# Mutating an antibody Fv against an archaeal ferredoxin-type protein

The site on this archaeal 4Fe-4S ferredoxin-type domain-containing protein poses a mixed chemical problem. Hydrophobic side chains lie among acidic residues and exposed loop backbone, so a binder must cover nonpolar surface without leaving buried polar groups unpaired.

Target sequence: MSKYRIEIDLEKCIGAFSCADVYPELWEIGSDGKAHILLDGKVEEDGIEYIELNDKKIDVELAIQSQDVCPVQAIIVTKLK

Starting Fv: VH: QVQLVQSGAEVKKPGSSVKVSCKASGGSFSFFPLSWVRQAPGQGLEWMGWILAVIGKTNYAQKFQGRVIITADESSNTAYMELNSLKSEDTAVYYCAKRSYGGEVTGGGGVGVIGLIWGQGTMVTVSS VL: DIVLTQTPLSLPVSLGDQASISCRSSQSLLNSNGNNYLHWYLQKPGQSPKLLIYKASNRASGVPDRFSGSGSGTDFTLKISRVEAEDLGVYFCSQDIKGPPYTFGAGTKLELK

Predicted structure:
Amino acid sequence: MSKYRIEIDLEKCIGAFSCADVYPELWEIGSDGKAHILLDGKVEEDGIEYIELNDKKIDVELAIQSQDVCPVQAIIVTKLK
Amino acid sequence: QVQLVQSGAEVKKPGSSVKVSCKASGGSFSFFPLSWVRQAPGQGLEWMGWILAVIGKTNYAQKFQGRVIITADESSNTAYMELNSLKSEDTAVYYCAKRSYGGEVTGGGGVGVIGLIWGQGTMVTVSS
Amino acid sequence: DIVLTQTPLSLPVSLGDQASISCRSSQSLLNSNGNNYLHWYLQKPGQSPKLLIYKASNRASGVPDRFSGSGSGTDFTLKISRVEAEDLGVYFCSQDIKGPPYTFGAGTKLELK
């Protein structure tokens, strides 16, 4: 069981939403017109929205795809430990 | 602004294949869904599938699964749709369409998705 | 899939008439951000669809102010205050609220009586 950090830089996000096209269970369109994490336990701090969770809670391949389709690289998926 | 220019009309026999190209200019489609949509004469629009070229991901409508292949060549900024085992009911105009956001179009509002940019269409006629 | 139902399917008019076209969605197209992800396209004979109205009520660049969109949630309307010859063609609604597959209404043909 591995833990991952998923984060989005809301200041960088331009609302392209290719991340939501790839992984609609992880990303929602927020009231600011930007992508937001669609999971309980997320934290927003200094314009960064993030969550840390284990690989049983998400599809890690889809999460990485959502990082890679962002035209402004606002999304980062990091393996912890 | 991004513009999509498609290859010319084709006449095909039943059982053959067709490959339609869609070249983007004025910007890249790679980070945005690019869909193929067809319209039979006198009929509505039918979504066939899409590609997200930057990661090579495709998704096809169930009706076309196994017959359609959508690809992209990022170096030429061109997407392709190949439809195999053609039947007379595949006679249609085939469109490529790119998802767009507000920063790509004049008056688009800067942030968020604002619908589709369409190619001019490619007529494919399947007849014996 | 989200089903879009347009009415009427055919709308015969005289030039100068007002026209009204309805699009009803099987699911709400209203996002929590306050936007409705419903768009209107005009397809003139022999041409590809062109965007008229995005997010239910916003006119695309270059679209005359005789076109207006309204509605929210599941019920949407496109209005043309005075139909001109260049407005003839097929009008489609479309939705993209949750990504692919995108769906389209069957179309409304605006044609001369």
């Amino acid at each position: 069981m591995s833990k991952y950090r998923i984060e989005i830089d809301l200041e960088k996000c331009i609302g392209a939403f290719s991340c939501a096209d790839v992984y609609p269970e992880l990303w929602e369109i927020g009231s600011d017109g930007k992508a937001h994490i669609l999971l309980d336990g997320k934290v927003e701090e200094d314009g960064i929205e993030y969550i840390e969770l284990n690989d049983k809670k998400i599809d890690v391949e889809l999460a990485i795809q959502s990082q890679d389709v962002c035209p402004v690289q606002a999304i980062i998926v990091t393996k912890l430990k | 602004q991004v513009q999509l220019v498609q290859s010319g009309a084709e006449v095909k026999k039943p059982g053959s294949s067709v490959k339609v190209s869609c070249k983007a200019s004025g910007g890249s489609f790679s980070f945005f869904p690019l869909s193929w949509v067809r319209q039979a004469p006198g009929q509505g629009l039918e979504w066939m599938g899409w590609i997200l070229a930057v990661i090579g991901k495709t998704n096809y409508a169930q009706k076309f699964q196994g017959r359609v292949i959508i690809t992209a060549d990022e170096s030429s900024n061109t997407a392709y749709m190949e439809l195999n085992s053609l039947k007379s009911e595949d006679t249609a105009v085939y469109y490529c369409a790119k998802r767009s956001y507000g920063g790509e179009v004049t008056g688009g509002g800067g942030v968020g998705v604002i619908g589709l940019i369409w190619g001019q269409g490619t007529m494919v006629t399947v007849s014996s | 899939d989200i089903v879009l139902t347009q009415t009427p399917l055919s709308l015969p008019v005289s030039l100068g008439d007002q026209a009204s076209i309805s699009c009803r969605s099987s699911q709400s197209l209203l996002n929590s951000n306050g936007n409705n992800y419903l768009h209107w396209y005009l397809q003139k004979p022999g041409q590809s669809p062109k965007l008229l109205i995005y997010k239910a009520s916003n006119r695309a660049s270059g679209v005359p102010d005789r076109f207006s969109g309204s509605g929210s949630g599941t019920d949407f309307t496109l209005k043309i205050s005075r139909v001109e010859a260049e407005d003839l063609g097929v009008y489609f609604c479309s939705q993209d609220i949750k990504g692919p597959p995108y769906t389209f209404g069957a179309g409304t043909k605006l044609e001369l009586k």

All structures and outcomes here are computed, and none has been confirmed by experiment. Binder residues are marked HC (heavy chain) or LC (light chain), with sequential numbering along each chain. Each step is built on and compared with the reference, the best design so far, and its mutations are carried forward only if it becomes the new reference.

## Step 1: LC N31S

LC N31, in CDR-L1, only grazes target I29 and is shortened to serine. Against the target, the variant is predicted to perform on par with the reference. Serine makes the same marginal contact, which suggests that neither small polar side chain contributes much.

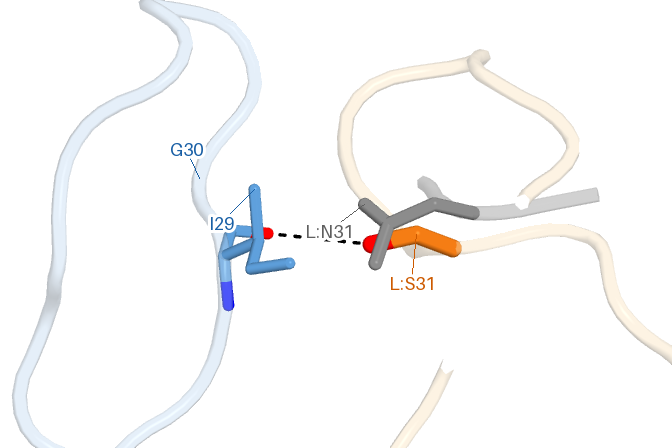
LC N31S near target I29 and G30, with the old side chain in gray, the new one in orange and target residues in blue. These views use one predicted model apiece and draw its polar contacts as dashes; only those that persist from model to model count as bonds in the text.

## Step 2: HC V111K

HC V111, in CDR-H3, rests against target G33. Should it become lysine, recognition is expected to deteriorate. The variant has no reliable modelled pose, but a long, charged side chain plausibly fits poorly where a compact one lies close to the target backbone.

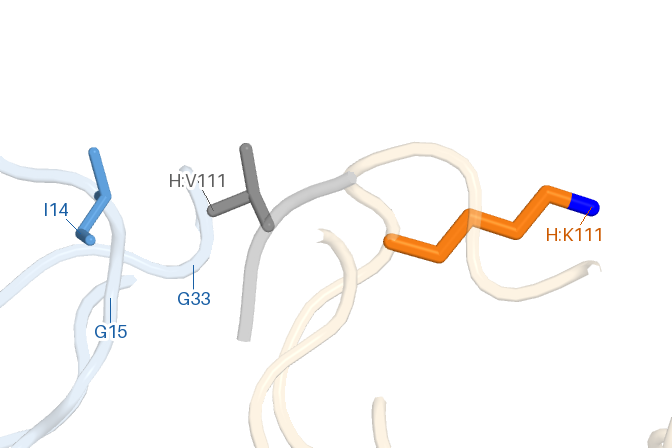
HC V111K laid onto the earlier design's pose, with target I14, G15 and G33.

## Step 3: HC F31L

HC F31, in CDR-H1, covers target V69, C70 and P71, while its backbone hydrogen-bonds to target S18. The binder bearing leucine here is predicted to underperform the reference by a wide margin. It cannot be placed on the target with confidence. One inference is that this patch suits a flat ring, which branched leucine cannot mimic.

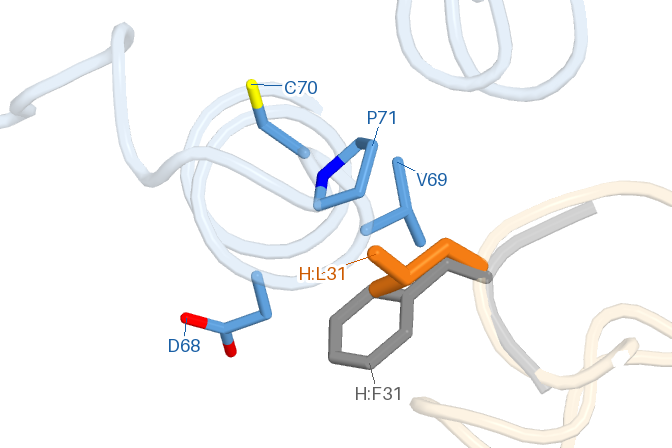
HC F31L superimposed on the earlier design's pose, with target D68, V69, C70 and P71.

## Step 4: LC S32H

LC S32, in CDR-L1, has no consistent target contact at this stage. Per the model, mutation to histidine probably impairs recognition. The histidine hydrogen-bonds to target E28 and lies against target E28 and L38. These added contacts do not explain the decline.

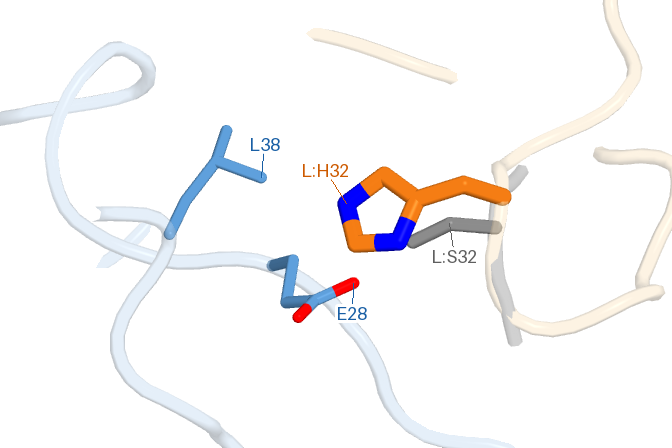
LC S32H with target E28 and L38, the old binder laid onto the new pose.

## Step 5: LC N31I

LC N31, with its glancing contact to target I29, is now replaced by isoleucine. The variant performs better in the prediction and becomes the new reference. Isoleucine packs against target I29, which asparagine and serine only brush, so the gain probably comes from pairing hydrophobic side chains.

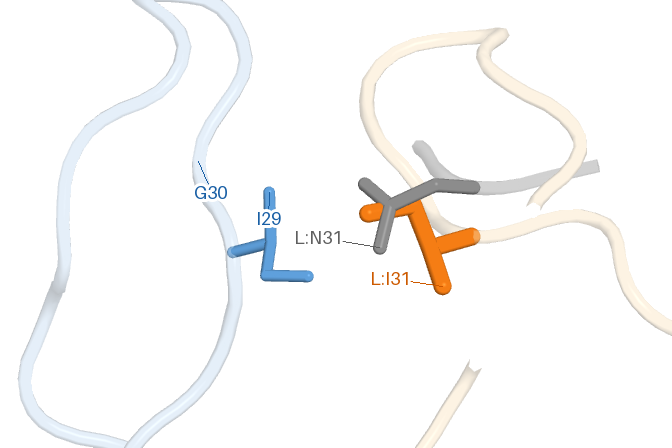
LC N31I beside target I29 and G30.

## Step 6: HC L52I

HC L52, in CDR-H2, contacts V69 on a target helix. With isoleucine in its place, recognition is expected to improve, and the mutation joins LC N31I in the reference.

The contact with target V69 persists. Elsewhere, HC K57 meets target V22 and LC I97 meets target I29, while HC Y101 leaves target A16 and LC K98 leaves target P24. Moving the side-chain branch nearer the backbone may reseat the Fv while keeping the patch nonpolar.

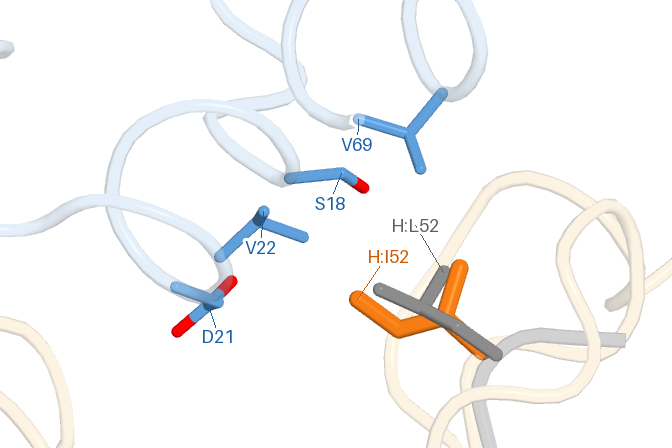
HC L52I among target S18, D21, V22 and V69.

## Step 7: HC V113H

In the reference, HC V113 of CDR-H3 touches target A16 and F17 and forms a backbone-to-backbone hydrogen bond with target G15. The binder bearing histidine here is predicted to perform like the reference. Histidine keeps that bond and the contact with target F17, but not with target A16, and HC K57 parts from target V22. The tolerance may reflect an interaction made mainly through the backbone.

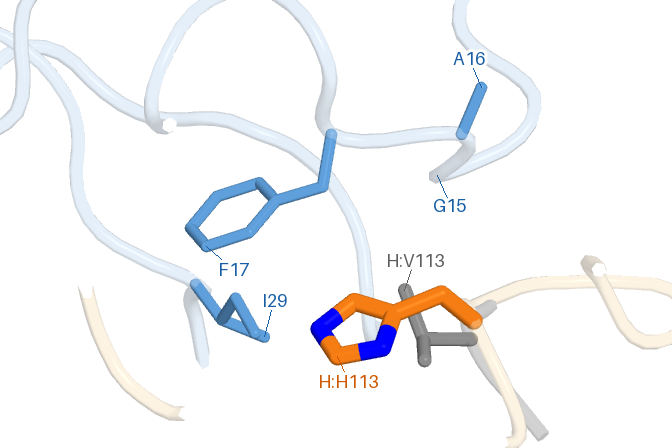
HC V113H with target G15, A16, F17 and I29.

## Step 8: HC F31H and LC N33V

HC F31, lying over target V69, C70 and P71, becomes histidine, and LC N33, touching target G30 and S31 from CDR-L1, becomes valine. Per the model, the pair probably enhances recognition, and both mutations enter the reference.

HC H31 retains the packing and the backbone bond to target S18, and adds a hydrogen bond to the backbone of target V69. LC V33 makes no persistent contact. A flat ring that can also hydrogen-bond is a plausible explanation, but neither mutation is tested alone, so neither can be given the credit.

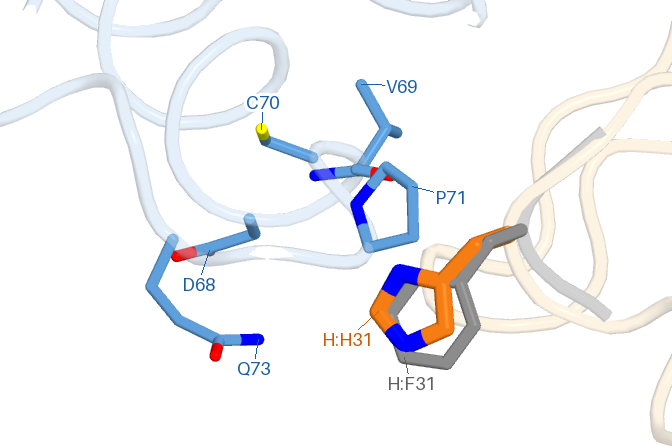
HC F31H with target D68, V69, C70, P71 and Q73.

## Step 9: LC Y37R

LC Y37, in CDR-L1, leans on target I29 and is exchanged for arginine. Against the target, the variant is predicted to perform far worse than the reference. No dependable pose emerges. The likely cost is replacing an aromatic surface with a flexible, charged group beside a hydrophobic residue.

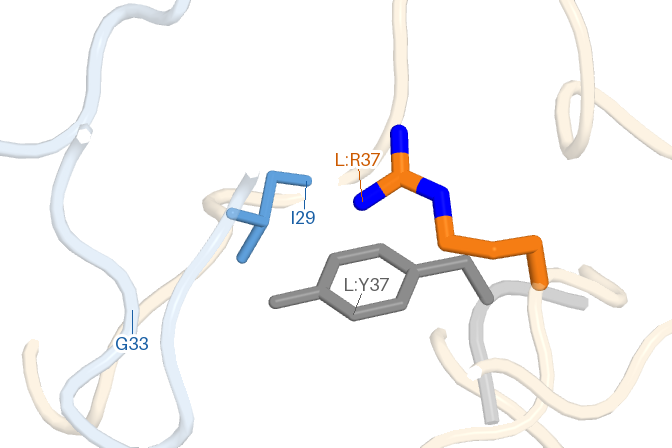
LC Y37R laid onto the earlier design's pose, with target I29 and G33.

## Step 10: HC G110L and LC I97L

HC G110, in CDR-H3, skims target I14, and LC I97, in CDR-L3, contacts target F17 and I29. Should both become leucine, recognition is expected to deteriorate.

HC L110 finds no stable partner, and LC L97 keeps only target I29. The backbone bonds from HC G112 and V113 to target I14 and G15 disappear. HC V113 gains contact with target F17, and LC V33 replaces LC S32 against target S31. Losing a flexible glycine may distort CDR-H3, although the effects of the two mutations cannot be separated.

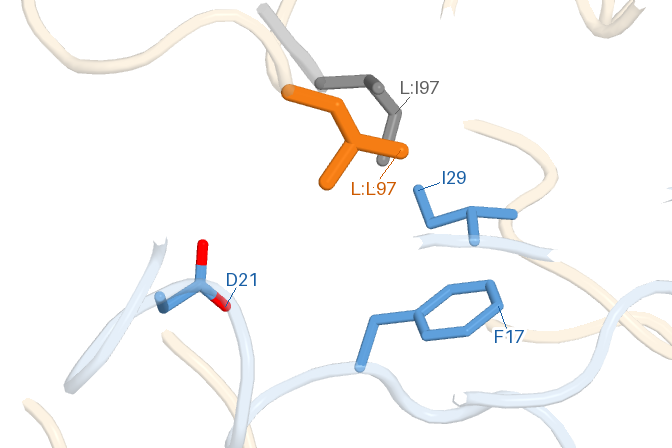
LC I97L with target F17, D21 and I29.

## Step 11: HC Y101F

HC Y101, in CDR-H3, sits against target I14. The binder bearing phenylalanine, which lacks only the hydroxyl, underperforms the reference in the prediction. The ring still meets target I14, so the contacts offer no explanation. A polar group on the ring may suit the surroundings.

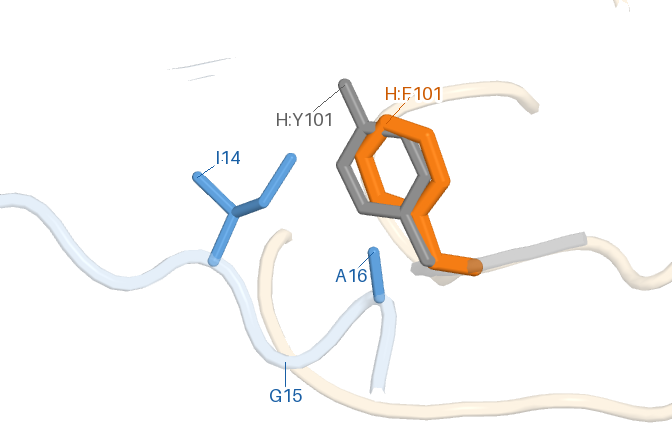
HC Y101F beside target I14, G15 and A16.

## Step 12: HC I52E

HC I52, which contacts target V69, is changed to glutamate. According to the model, this probably impairs recognition severely. The bound arrangement becomes uncertain. Unlike leucine or isoleucine, glutamate would bring a charge against target V69 and near acidic target D21, and both are probably unfavorable.

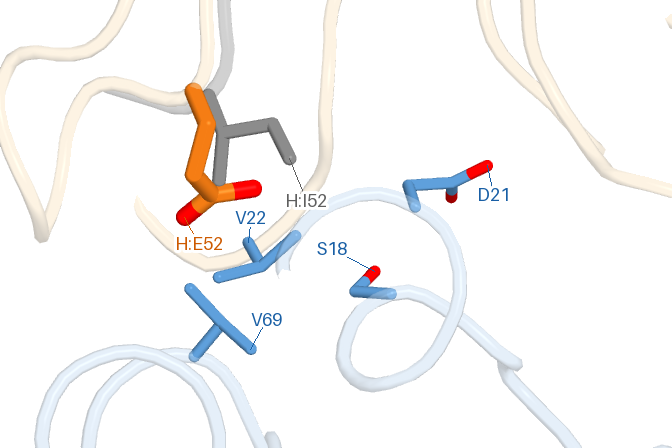
HC I52E superimposed on the earlier design's pose, with target S18, D21, V22 and V69.

## Step 13: HC V54L

HC V54, another CDR-H2 residue on target V69, is enlarged to leucine. The variant is predicted to perform worse than the reference. Leucine still reaches target V69, but HC I52 no longer does, and HC V113 trades its backbone bond to target G15 for contact with target F17. The extra bulk appears to displace its neighbor and shift the interface.

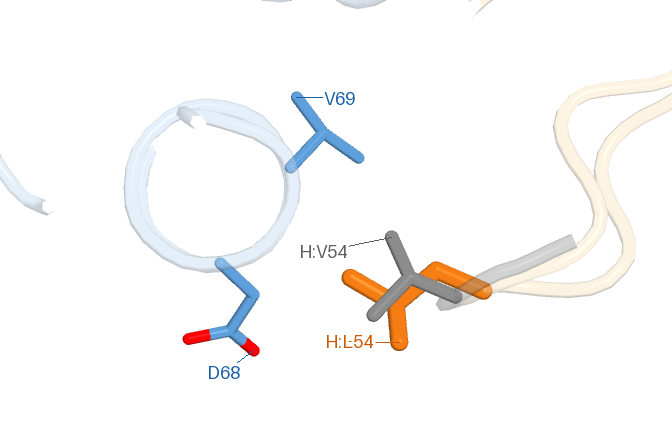
HC V54L beside target D68 and V69.

## Step 14: HC Y101W

HC Y101 lies against target I14 in the reference. Should it become tryptophan, recognition is expected to continue essentially unaltered, and tyrosine stays. The indole preserves the contact. Tyrosine and tryptophan both carry a hydrogen-bond donor that phenylalanine lacks, which could account for the pattern, although no target partner for it is evident.

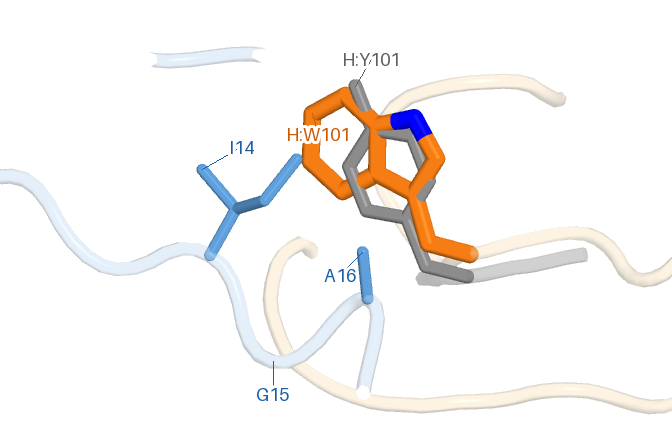
HC Y101W beside target I14, G15 and A16.

## Step 15: HC F32D

HC F32, in CDR-H1, spans target A16 and P71. The binder bearing aspartate here is predicted to fall far short of the reference. Aspartate loses that packing and only grazes target S18. HC V113 also loses its backbone bond to target G15.

New contacts arise from HC Y101 to target A16 and from HC V113 to target F17, and LC S32 hydrogen-bonds to the backbone of target S31. They apparently cannot offset exchanging an aromatic ring for a carboxylate at a nonpolar patch.

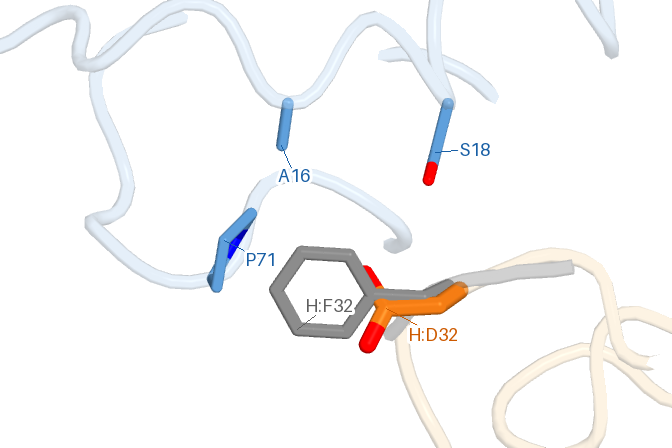
HC F32D with target A16, S18 and P71.

## Final design: HC F31H and L52I, LC N31I and N33V

The best design overall is the reference established in step 8. It is predicted to recognize the target far better than the starting Fv, and its interface is modelled with confidence.

Final Fv: VH: QVQLVQSGAEVKKPGSSVKVSCKASGGSFSHFPLSWVRQAPGQGLEWMGWIIAVIGKTNYAQKFQGRVIITADESSNTAYMELNSLKSEDTAVYYCAKRSYGGEVTGGGGVGVIGLIWGQGTMVTVSS VL: DIVLTQTPLSLPVSLGDQASISCRSSQSLLISVGNNYLHWYLQKPGQSPKLLIYKASNRASGVPDRFSGSGSGTDFTLKISRVEAEDLGVYFCSQDIKGPPYTFGAGTKLELK

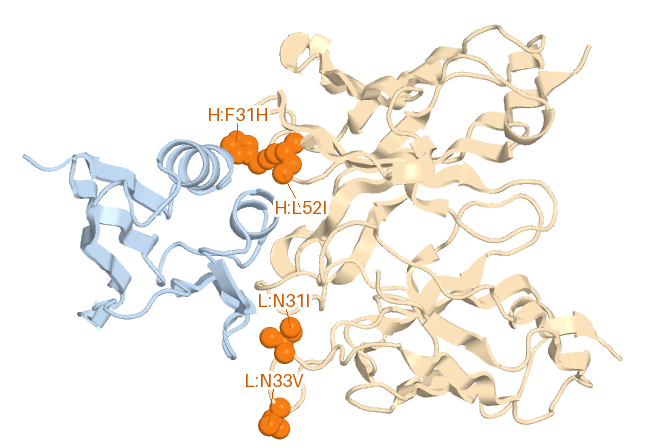
The whole final complex, with the target in pale blue, the binder in pale orange and side chains that differ from the start as orange spheres.

## What this target wants from a binder

Around target V69 and P71, the predictions favor flat rings in CDR-H1 and compact, β-branched hydrophobic residues in CDR-H2: HC H31, F32, I52 and V54. The benefit of that histidine is seen only together with LC N33V. Target I29 anchors another nonpolar patch, covered by aliphatic LC I31 and I97 and aromatic LC Y37.

In CDR-H3, the favored design pairs the backbone of HC G112 and V113 with target I14 and G15 and keeps a compact valine at HC 111. Tyrosine or tryptophan serves at HC 101, and valine or histidine at HC 113. HC I55 packs along the helix bearing target V69, HC R99 forms a salt bridge with target D21, and HC K57 hydrogen-bonds to target Q65, but no step tests these positions.

The predictions disfavor charge at the packing positions HC 32, HC 52, HC 111 and LC 37, loss of the ring at HC 31, phenylalanine at HC 101 and extra bulk at HC 54. They also disfavor histidine at LC 32 despite its added contacts. Overall, they favor a close match in shape to the nonpolar patches, with the backbone hydrogen bonds left intact.